Designing a nanobody against a DUF3489 domain

The site on this DUF3489 domain-containing protein from Roseobacteraceae offers a mixed chemical problem. One helix presents the charged D10, R13 and E14 beside the small S17. Nearby, a short strand, I69 to A71, leads through S72 to an acid, E74, and a flexible hydrophobic residue, M75. A binder has to cover nonpolar surface here without stranding the polar groups it buries. All structures and changes in binding described here are computed from modelled interfaces, and none has been measured.

Target sequence: MAKSRQTKTDKVREMLSRPQGSSLESICKATGWQSHSARAVLSGFRKAGYTVVRSTDGKNNKTRSVYRITASPEMAT

Starting nanobody: DVQLQASGGGSVQAGGSLRLSCVASQNITNFIDMGWYRQVPGSQRERVALIGRTRTKYAGSVEGRFTISRDNAKNSIYLQMNNLKPEDSAVYYCRALYYRTYWGQGTQVTVSS

Predicted complex (target, then binder):
């Protein structure tokens, strides 16, 4: 039986489900999206009830955001 | 795709204990959460216990009696059920949230008075 294809939104959710999360740059590279589209999808996750946290990675003297999903809608309520 | 295999159900007398296991076919550290749900015929499936990255959550009716835990090395979660009551009788389902929701087949728990 053929598997369902993973959508780009599903792929982003998968990337953010990992303990280390993902940067906006990595999301854009993986999806082919521009940053405004990636941000819109992250906003959509928050509207659906996921807890999406942003942290700043400054290890290389660069400020970039790393995003992670830390709770499902069911856990958050 | 994610496959979940639940086991450990059975019959016990009231006051007894059971331990349910759920093994995932993939690395569970990437799941947003996992949990246990239960259903009796004619009712909606109800949430029993959830385990996420930083917290656990229990239904009020089982708090203090049931404990959910996770073993990442075995890709498994468990539900330790103590002081079981007849109203705990149900089919218990394992659930995982990855990029979508996955369910196990269920394991029957029967508690006799």
């Amino acid at each position: 039986m053929a598997k369902s294809r993973q959508t780009k939104t599903d792929k982003v959710r998968e990337m953010l489900s990992r303990p280390q999360g993902s940067s906006l740059e990595s999301i854009c590279k993986a999806t082919g999206w521009q940053s405004h589209s990636a941000r819109a999808v992250l906003s959509g996750f928050r509207k659906a009830g996921y807890t999406v946290v942003r942290s700043t990675d400054g290890k290389n003297n660069k400020t970039r955001s790393v995003y992670r999903i830390t709770a499902s809608p069911e856990m958050a309520t | 795709d994610v496959q979940l295999q639940a086991s450990g159900g059975g019959s016990v007398q009231a006051g007894g204990s059971l331990r349910l296991s759920c093994v995932a076919s993939q690395n569970i550290t990437n799941f947003i959460d996992m949990g246990w749900y239960r259903q009796v015929p004619g009712s909606q499936r109800e949430r029993v216990a959830l385990i996420g990255r930083t917290r656990t959550k229990y239904a009020g009716s089982v708090e203090g009696r049931f404990t959910i835990s996770r073993d990442n090395a075995k890709n498994s979660i468990y539900l330790q059920m103590n002081n079981l009551k007849p109203e705990d009788s149900a089919v218990y389902y394992c659930r995982a949230l990855y990029y979508r929701t996955y369910w196990g087949q269920g394991t029957q728990v029967t508690v006799s008075s």

Numbering runs sequentially along each chain and follows no antibody scheme. Edits are always to the nanobody, and each round is compared with the current lead, initially the starting design.

1. R53F and R55Y make two CDR2 arginines aromatic. R53 hydrogen-bonds to the backbone of target S17, while R55 bonds to the backbone of target M75 and lies against that residue. The pair is predicted to impair binding severely. No reliable binding mode emerges; the rigid rings may fit poorly where flexible chains sat, but neither edit can be blamed individually.

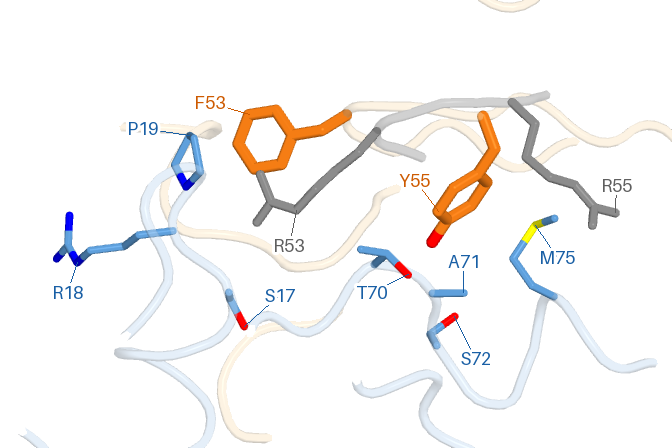
R53F and R55Y near target S17, P19 and M75, with old side chains gray, new ones orange and target residues blue. These views use one predicted model apiece and draw its polar contacts as dashes; the description keeps to bonds found in a majority of the models.

2. D33Y replaces a CDR1 aspartate that hydrogen-bonds to target S72. The design comes out far behind in the prediction and cannot be placed with confidence. Tyrosine is probably too large for a spot suited to a short hydrogen-bond acceptor.

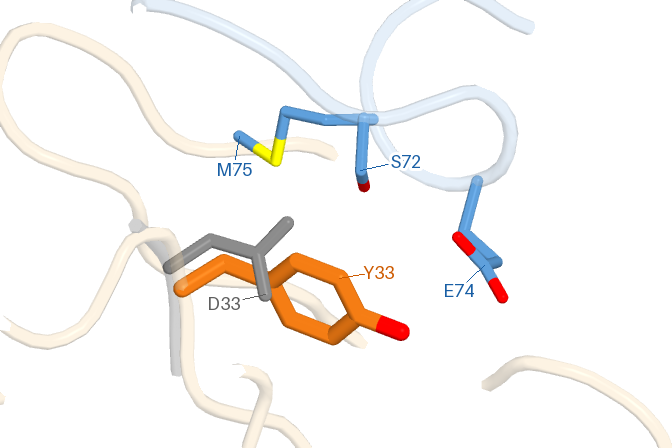
D33Y with target S72, E74 and M75.

3. L97I moves the branch point of a CDR3 side chain resting on target S72. This is predicted to improve binding. Isoleucine keeps the contact, and nanobody D33 gains a bond to the S72 backbone, suggesting a subtly better seating. L97I is carried forward.

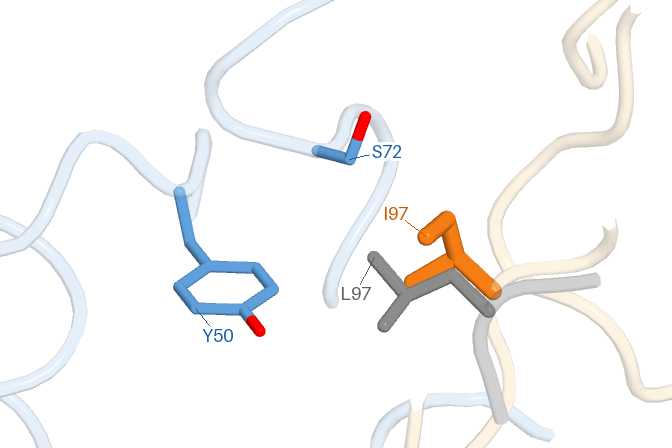
L97I with target Y50 and S72.

4. I51D puts an acid at a CDR2 position that only grazes target M75. Predicted binding is essentially unchanged, and the lead stays. Aspartate is just as peripheral, which may explain the tolerance, although nanobody D33 loses its bond to the S72 backbone.

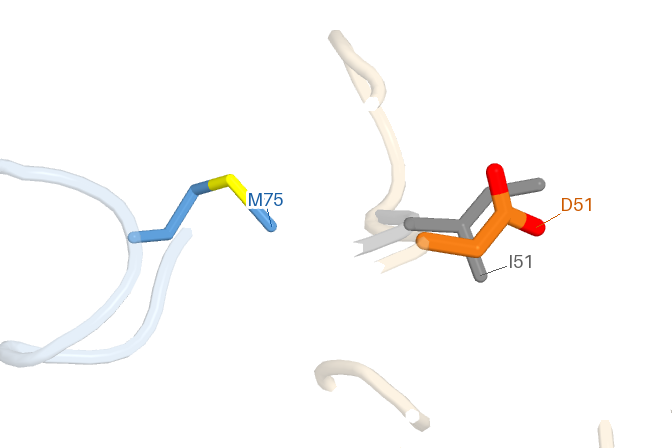
I51D with target M75.

5. R55E and R95E reverse two charges. R55 holds target M75 by packing and a backbone bond, and R95, in CDR3, forms a salt bridge with target E74. Together they are predicted to destabilize the complex greatly. E55 hardly reaches M75, E95 has no lasting contact, and framework Y37 loses its bond to E74. Repulsion from that target acid is plausible, though the edits are not separated.

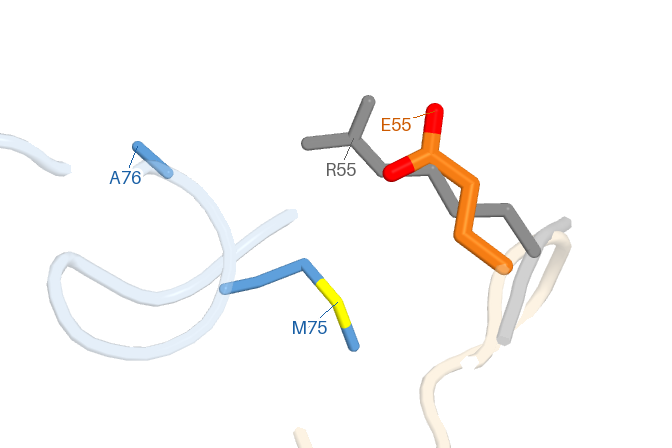
R55E with target M75 and A76.

6. Y98G and R100N shorten two CDR3 side chains. Y98 hydrogen-bonds to target E14 and covers E14 and S17, while R100 pairs with target D10. The variant is predicted to bind worse. G98 only brushes S17, N100 keeps no steady partner, and nanobody N30 and K57 each lose a backbone bond. A weakened grip on the helix likely outweighs new packing around target E74.

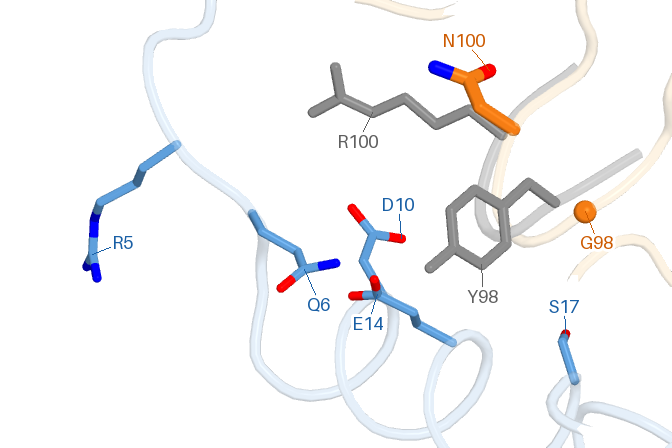
Y98G and R100N with target D10, E14 and S17.

7. Y99W enlarges the CDR3 ring lying across target Q6, D10, R13 and E14. It comes out ahead in the prediction and joins the lead. Tryptophan packs against Q6, D10 and E14 and keeps the backbone hydrogen bond to R13. Its broader face may cover the helix better, and the gain comes even though nanobody R100 loses its salt bridge to D10.

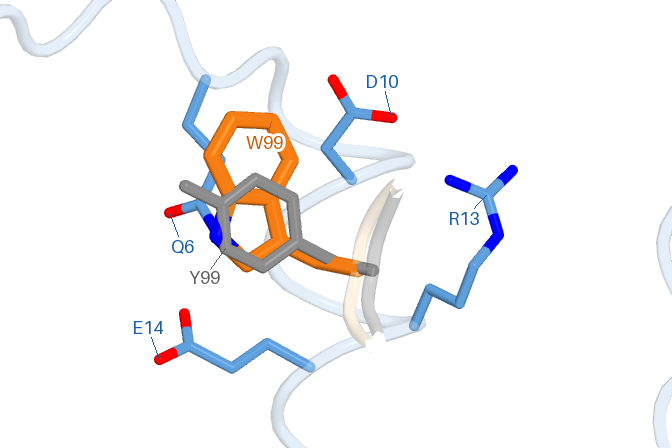
Y99W with target Q6, D10, R13 and E14.

8. R55V and K57H replace two long, basic CDR2 residues. R55 leans on target M75, and K57 bonds to the backbone of target E74 and T77. The edits are predicted to impair binding badly. Valine still contacts M75, but histidine scarcely reaches it and makes neither bond. The lysine's lost reach is a likely cause, although R55V may contribute.

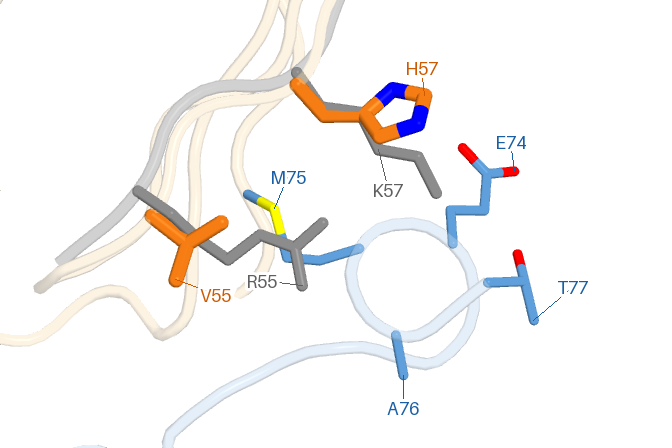
R55V and K57H with target E74, M75, A76 and T77.

9. T29E adds a charge in CDR1, where threonine skims target S17 and P19. The prediction hardly moves, and the edit is not kept. Glutamate only skirts P19, probably remaining mostly in solvent.

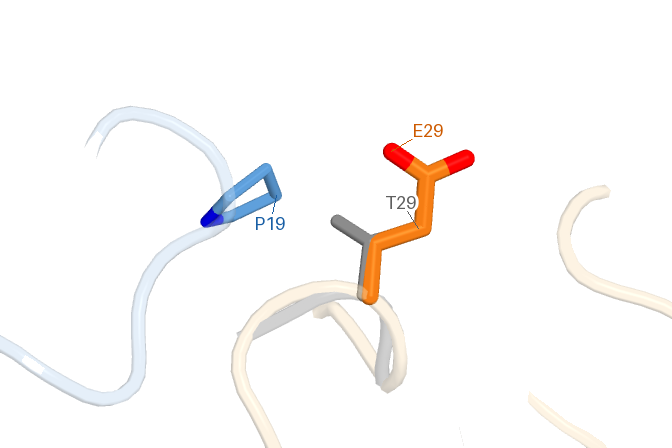
T29E with target P19.

10. Y98V swaps the tyrosine that bonds to target E14 and covers E14 and S17 for a small branched residue. The design is predicted to bind much worse. Valine makes only glancing contact with target R13 and S17, and gains elsewhere do not compensate. As with glycine in round 6, the ring and hydroxyl are gone, suggesting that the helix wants one or both.

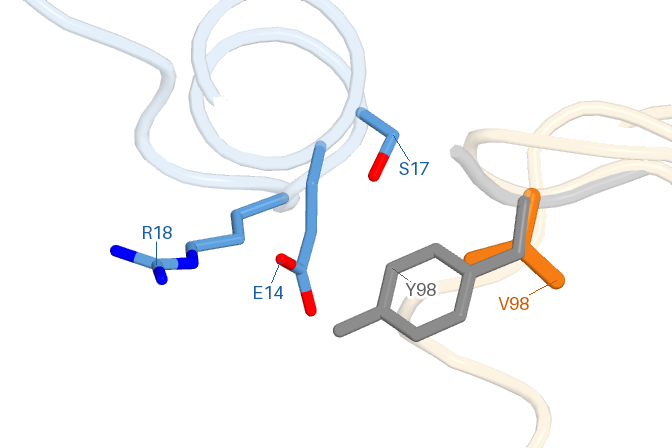
Y98V with target E14, S17 and R18.

11. I32L exchanges isomers at a CDR1 residue nestled among target S17, Y50, I69, A71 and S72. This is predicted to destabilize the complex sharply. Leucine retains S17, Y50 and I69 but lets go of A71 and S72, and neighboring D33 loses its bond to the S72 backbone. The pocket seems to select for shape as well as hydrophobicity.

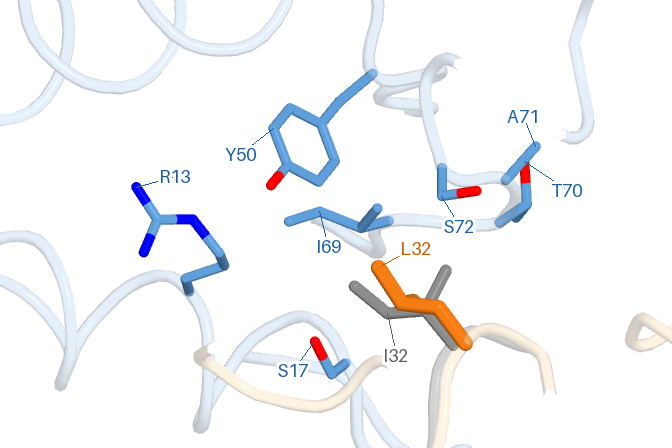
I32L with target S17, Y50, I69, A71 and S72.

12. N30E and I51M alter a CDR1 residue resting against target R18 and a CDR2 residue at the fringe of target M75. The pair comes out behind in the prediction. E30 touches R18 without forming a salt bridge, and M51 stays marginal. Nanobody D33 loses its S72 backbone bond and R55 its M75 packing, but the contacts do not reveal which edit is responsible.

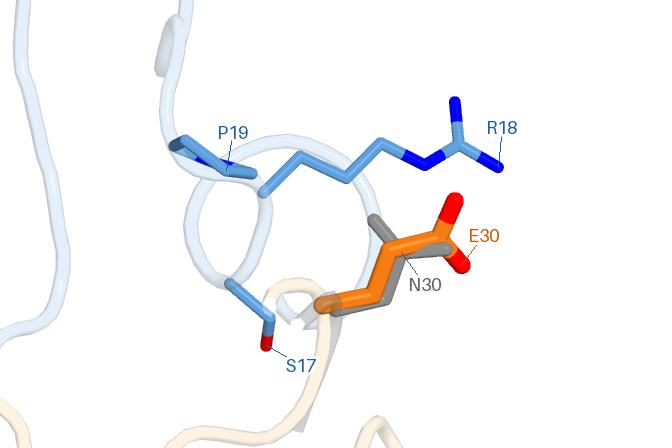
N30E with target S17, R18 and P19.

13. I32L and D33Y are combined, replacing the isoleucine in the pocket by target Y50 and the aspartate bonded to target S72. The result falls far behind in the prediction, with no dependable docking. Each edit was damaging alone, and neither rescues the other.

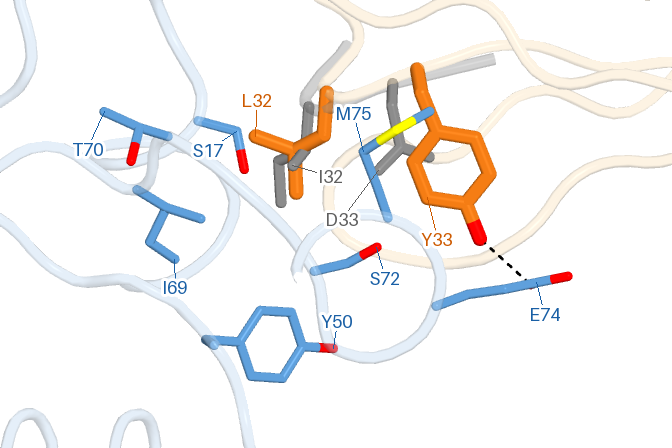
I32L and D33Y with target Y50, I69, S72 and M75.

14. R53N shortens the arginine that bonds to the backbone of target S17 and lies against P19. Predicted binding stays level, so the lead stands. Asparagine gives up both contacts and merely grazes target R68. The arginine thus looks dispensable, and its loss alone is unlikely to explain round 1.

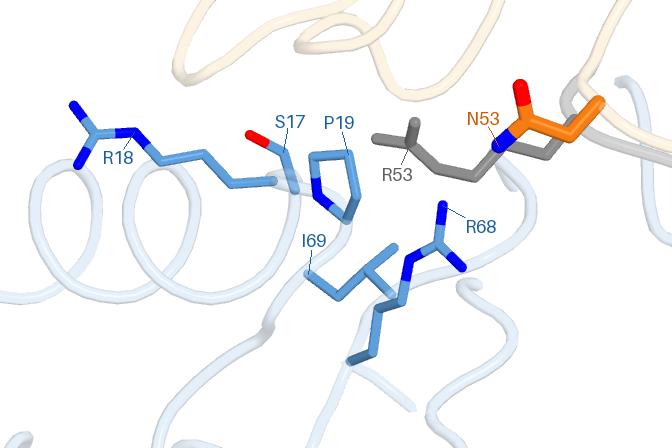
R53N with target S17, P19 and R68.

15. N30Y places a ring where asparagine meets target R18. It comes out about even in the prediction and is not adopted. Tyrosine keeps that contact and adds a backbone hydrogen bond to target S17, while nanobody Y98 gains a bond to R18. These bonds may be too exposed to add much.

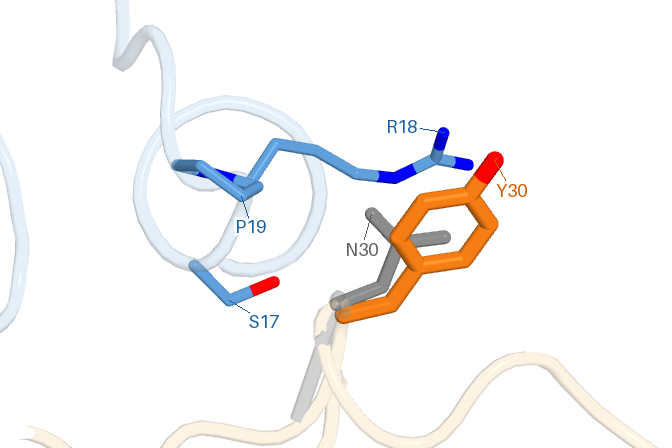
N30Y with target S17, R18 and P19.

16. T29E returns alongside T101S. T29 lightly touches target S17 and P19, and T101, in CDR3, has no lasting target contact. The combination is predicted to stabilize the complex, and both edits enter the lead. Neither new residue engages the target appreciably, but nanobody R53 gains a bond to the I69 backbone and I97 now reaches E74. T29E alone was neutral, so T101S or the pairing may act indirectly; the direct contacts offer no explanation.

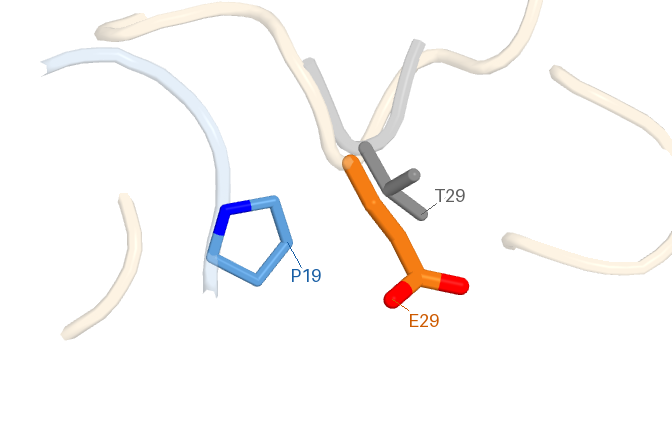
T29E with target P19.

17. G52W introduces a large ring in CDR2, where glycine sits just at the edge of target M75. Binding is predicted to be far worse, and the model finds no convincing arrangement. There is probably too little room, or the loop needs glycine's backbone freedom.

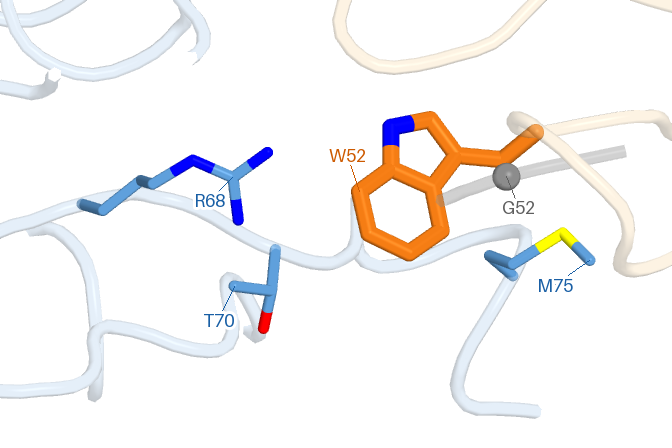
G52W with target R68, T70 and M75.

18. R53S and I97S trim the arginine bonded to the backbone of target S17 and I69 and the isoleucine against target S72 and E74. The prediction shows no clear change, and the lead is retained. The serines only brush target R68 and S72, respectively, and nanobody R95 loses its salt bridge to E74. The contacts do not explain why these losses cost so little.

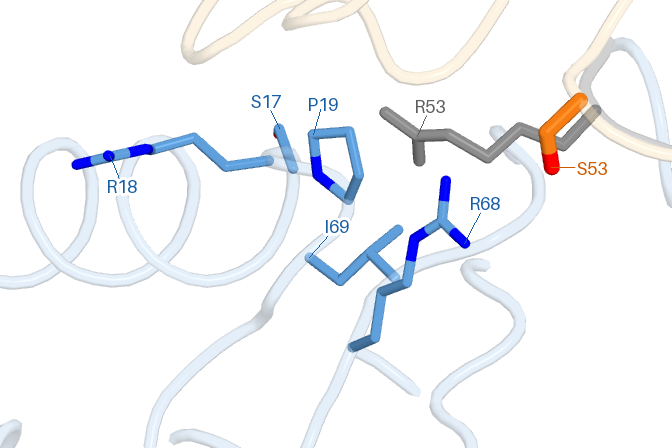
R53S with target S17, R68 and I69.

19. G52K gives the glycine bordering target M75 a long, flexible side chain. This is predicted to impair binding heavily. Lysine bonds to the backbone of target T70 and packs against A71 and M75, but nanobody D33 loses M75 and R53 loses I69. As with tryptophan, added bulk or lost backbone freedom probably disturbs the surrounding fit.

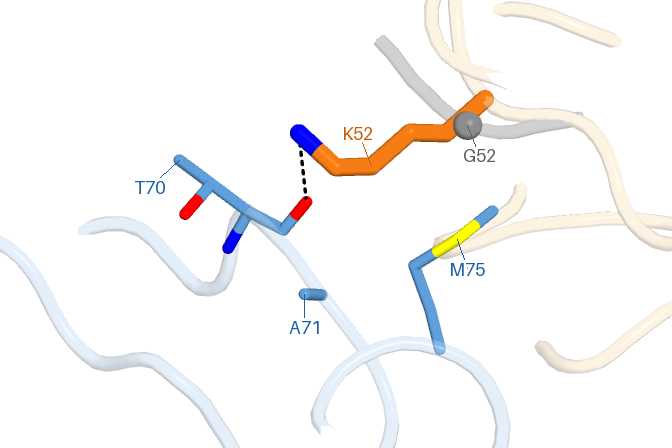
G52K with target T70, A71 and M75.

The best design is the lead from round 16, carrying T29E, L97I, Y99W and T101S. It is predicted to bind far better than the start, with a confidently modelled interface.

Final nanobody: DVQLQASGGGSVQAGGSLRLSCVASQNIENFIDMGWYRQVPGSQRERVALIGRTRTKYAGSVEGRFTISRDNAKNSIYLQMNNLKPEDSAVYYCRAIYWRSYWGQGTQVTVSS

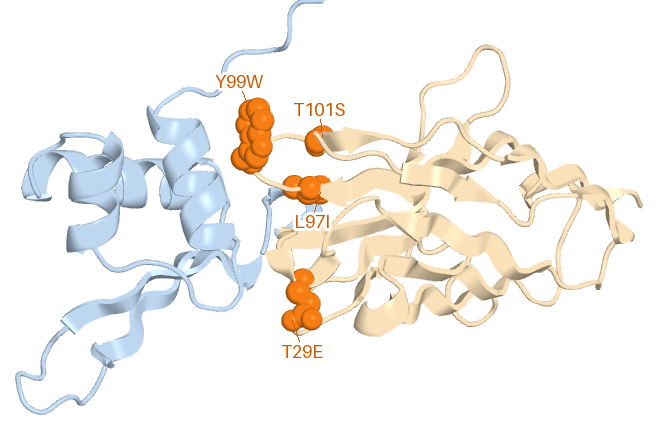
The final complex, with the target pale blue, the nanobody pale orange and side chains that differ from the start as orange spheres.

Against the target's helix, the predictions favor aromatic CDR3 residues: tyrosine at 98 to bond with E14, and tryptophan at 99 to spread across Q6, D10, R13 and E14. In CDR1 they favor isoleucine at 32 for the pocket around target Y50, I69 and A71, and aspartate at 33 for target S72. Isoleucine is preferred to leucine at 97, although serine is tolerated there alongside R53S.

Around target E74 and M75, the favored design keeps nanobody Y37, R47 and R95 as polar partners for the acid, with L50, R55 and K57 against the methionine. The evidence for keeping long, basic side chains at 55, 57 and 95 comes only from paired edits. Position 53 accepts smaller polar residues, and 29, 30 and 51 each tolerate a lone edit. The predictions argue against bulk at 33, replacing G52 with a large residue, leucine at 32, a small residue at 98, and acids at 55 and 95 together.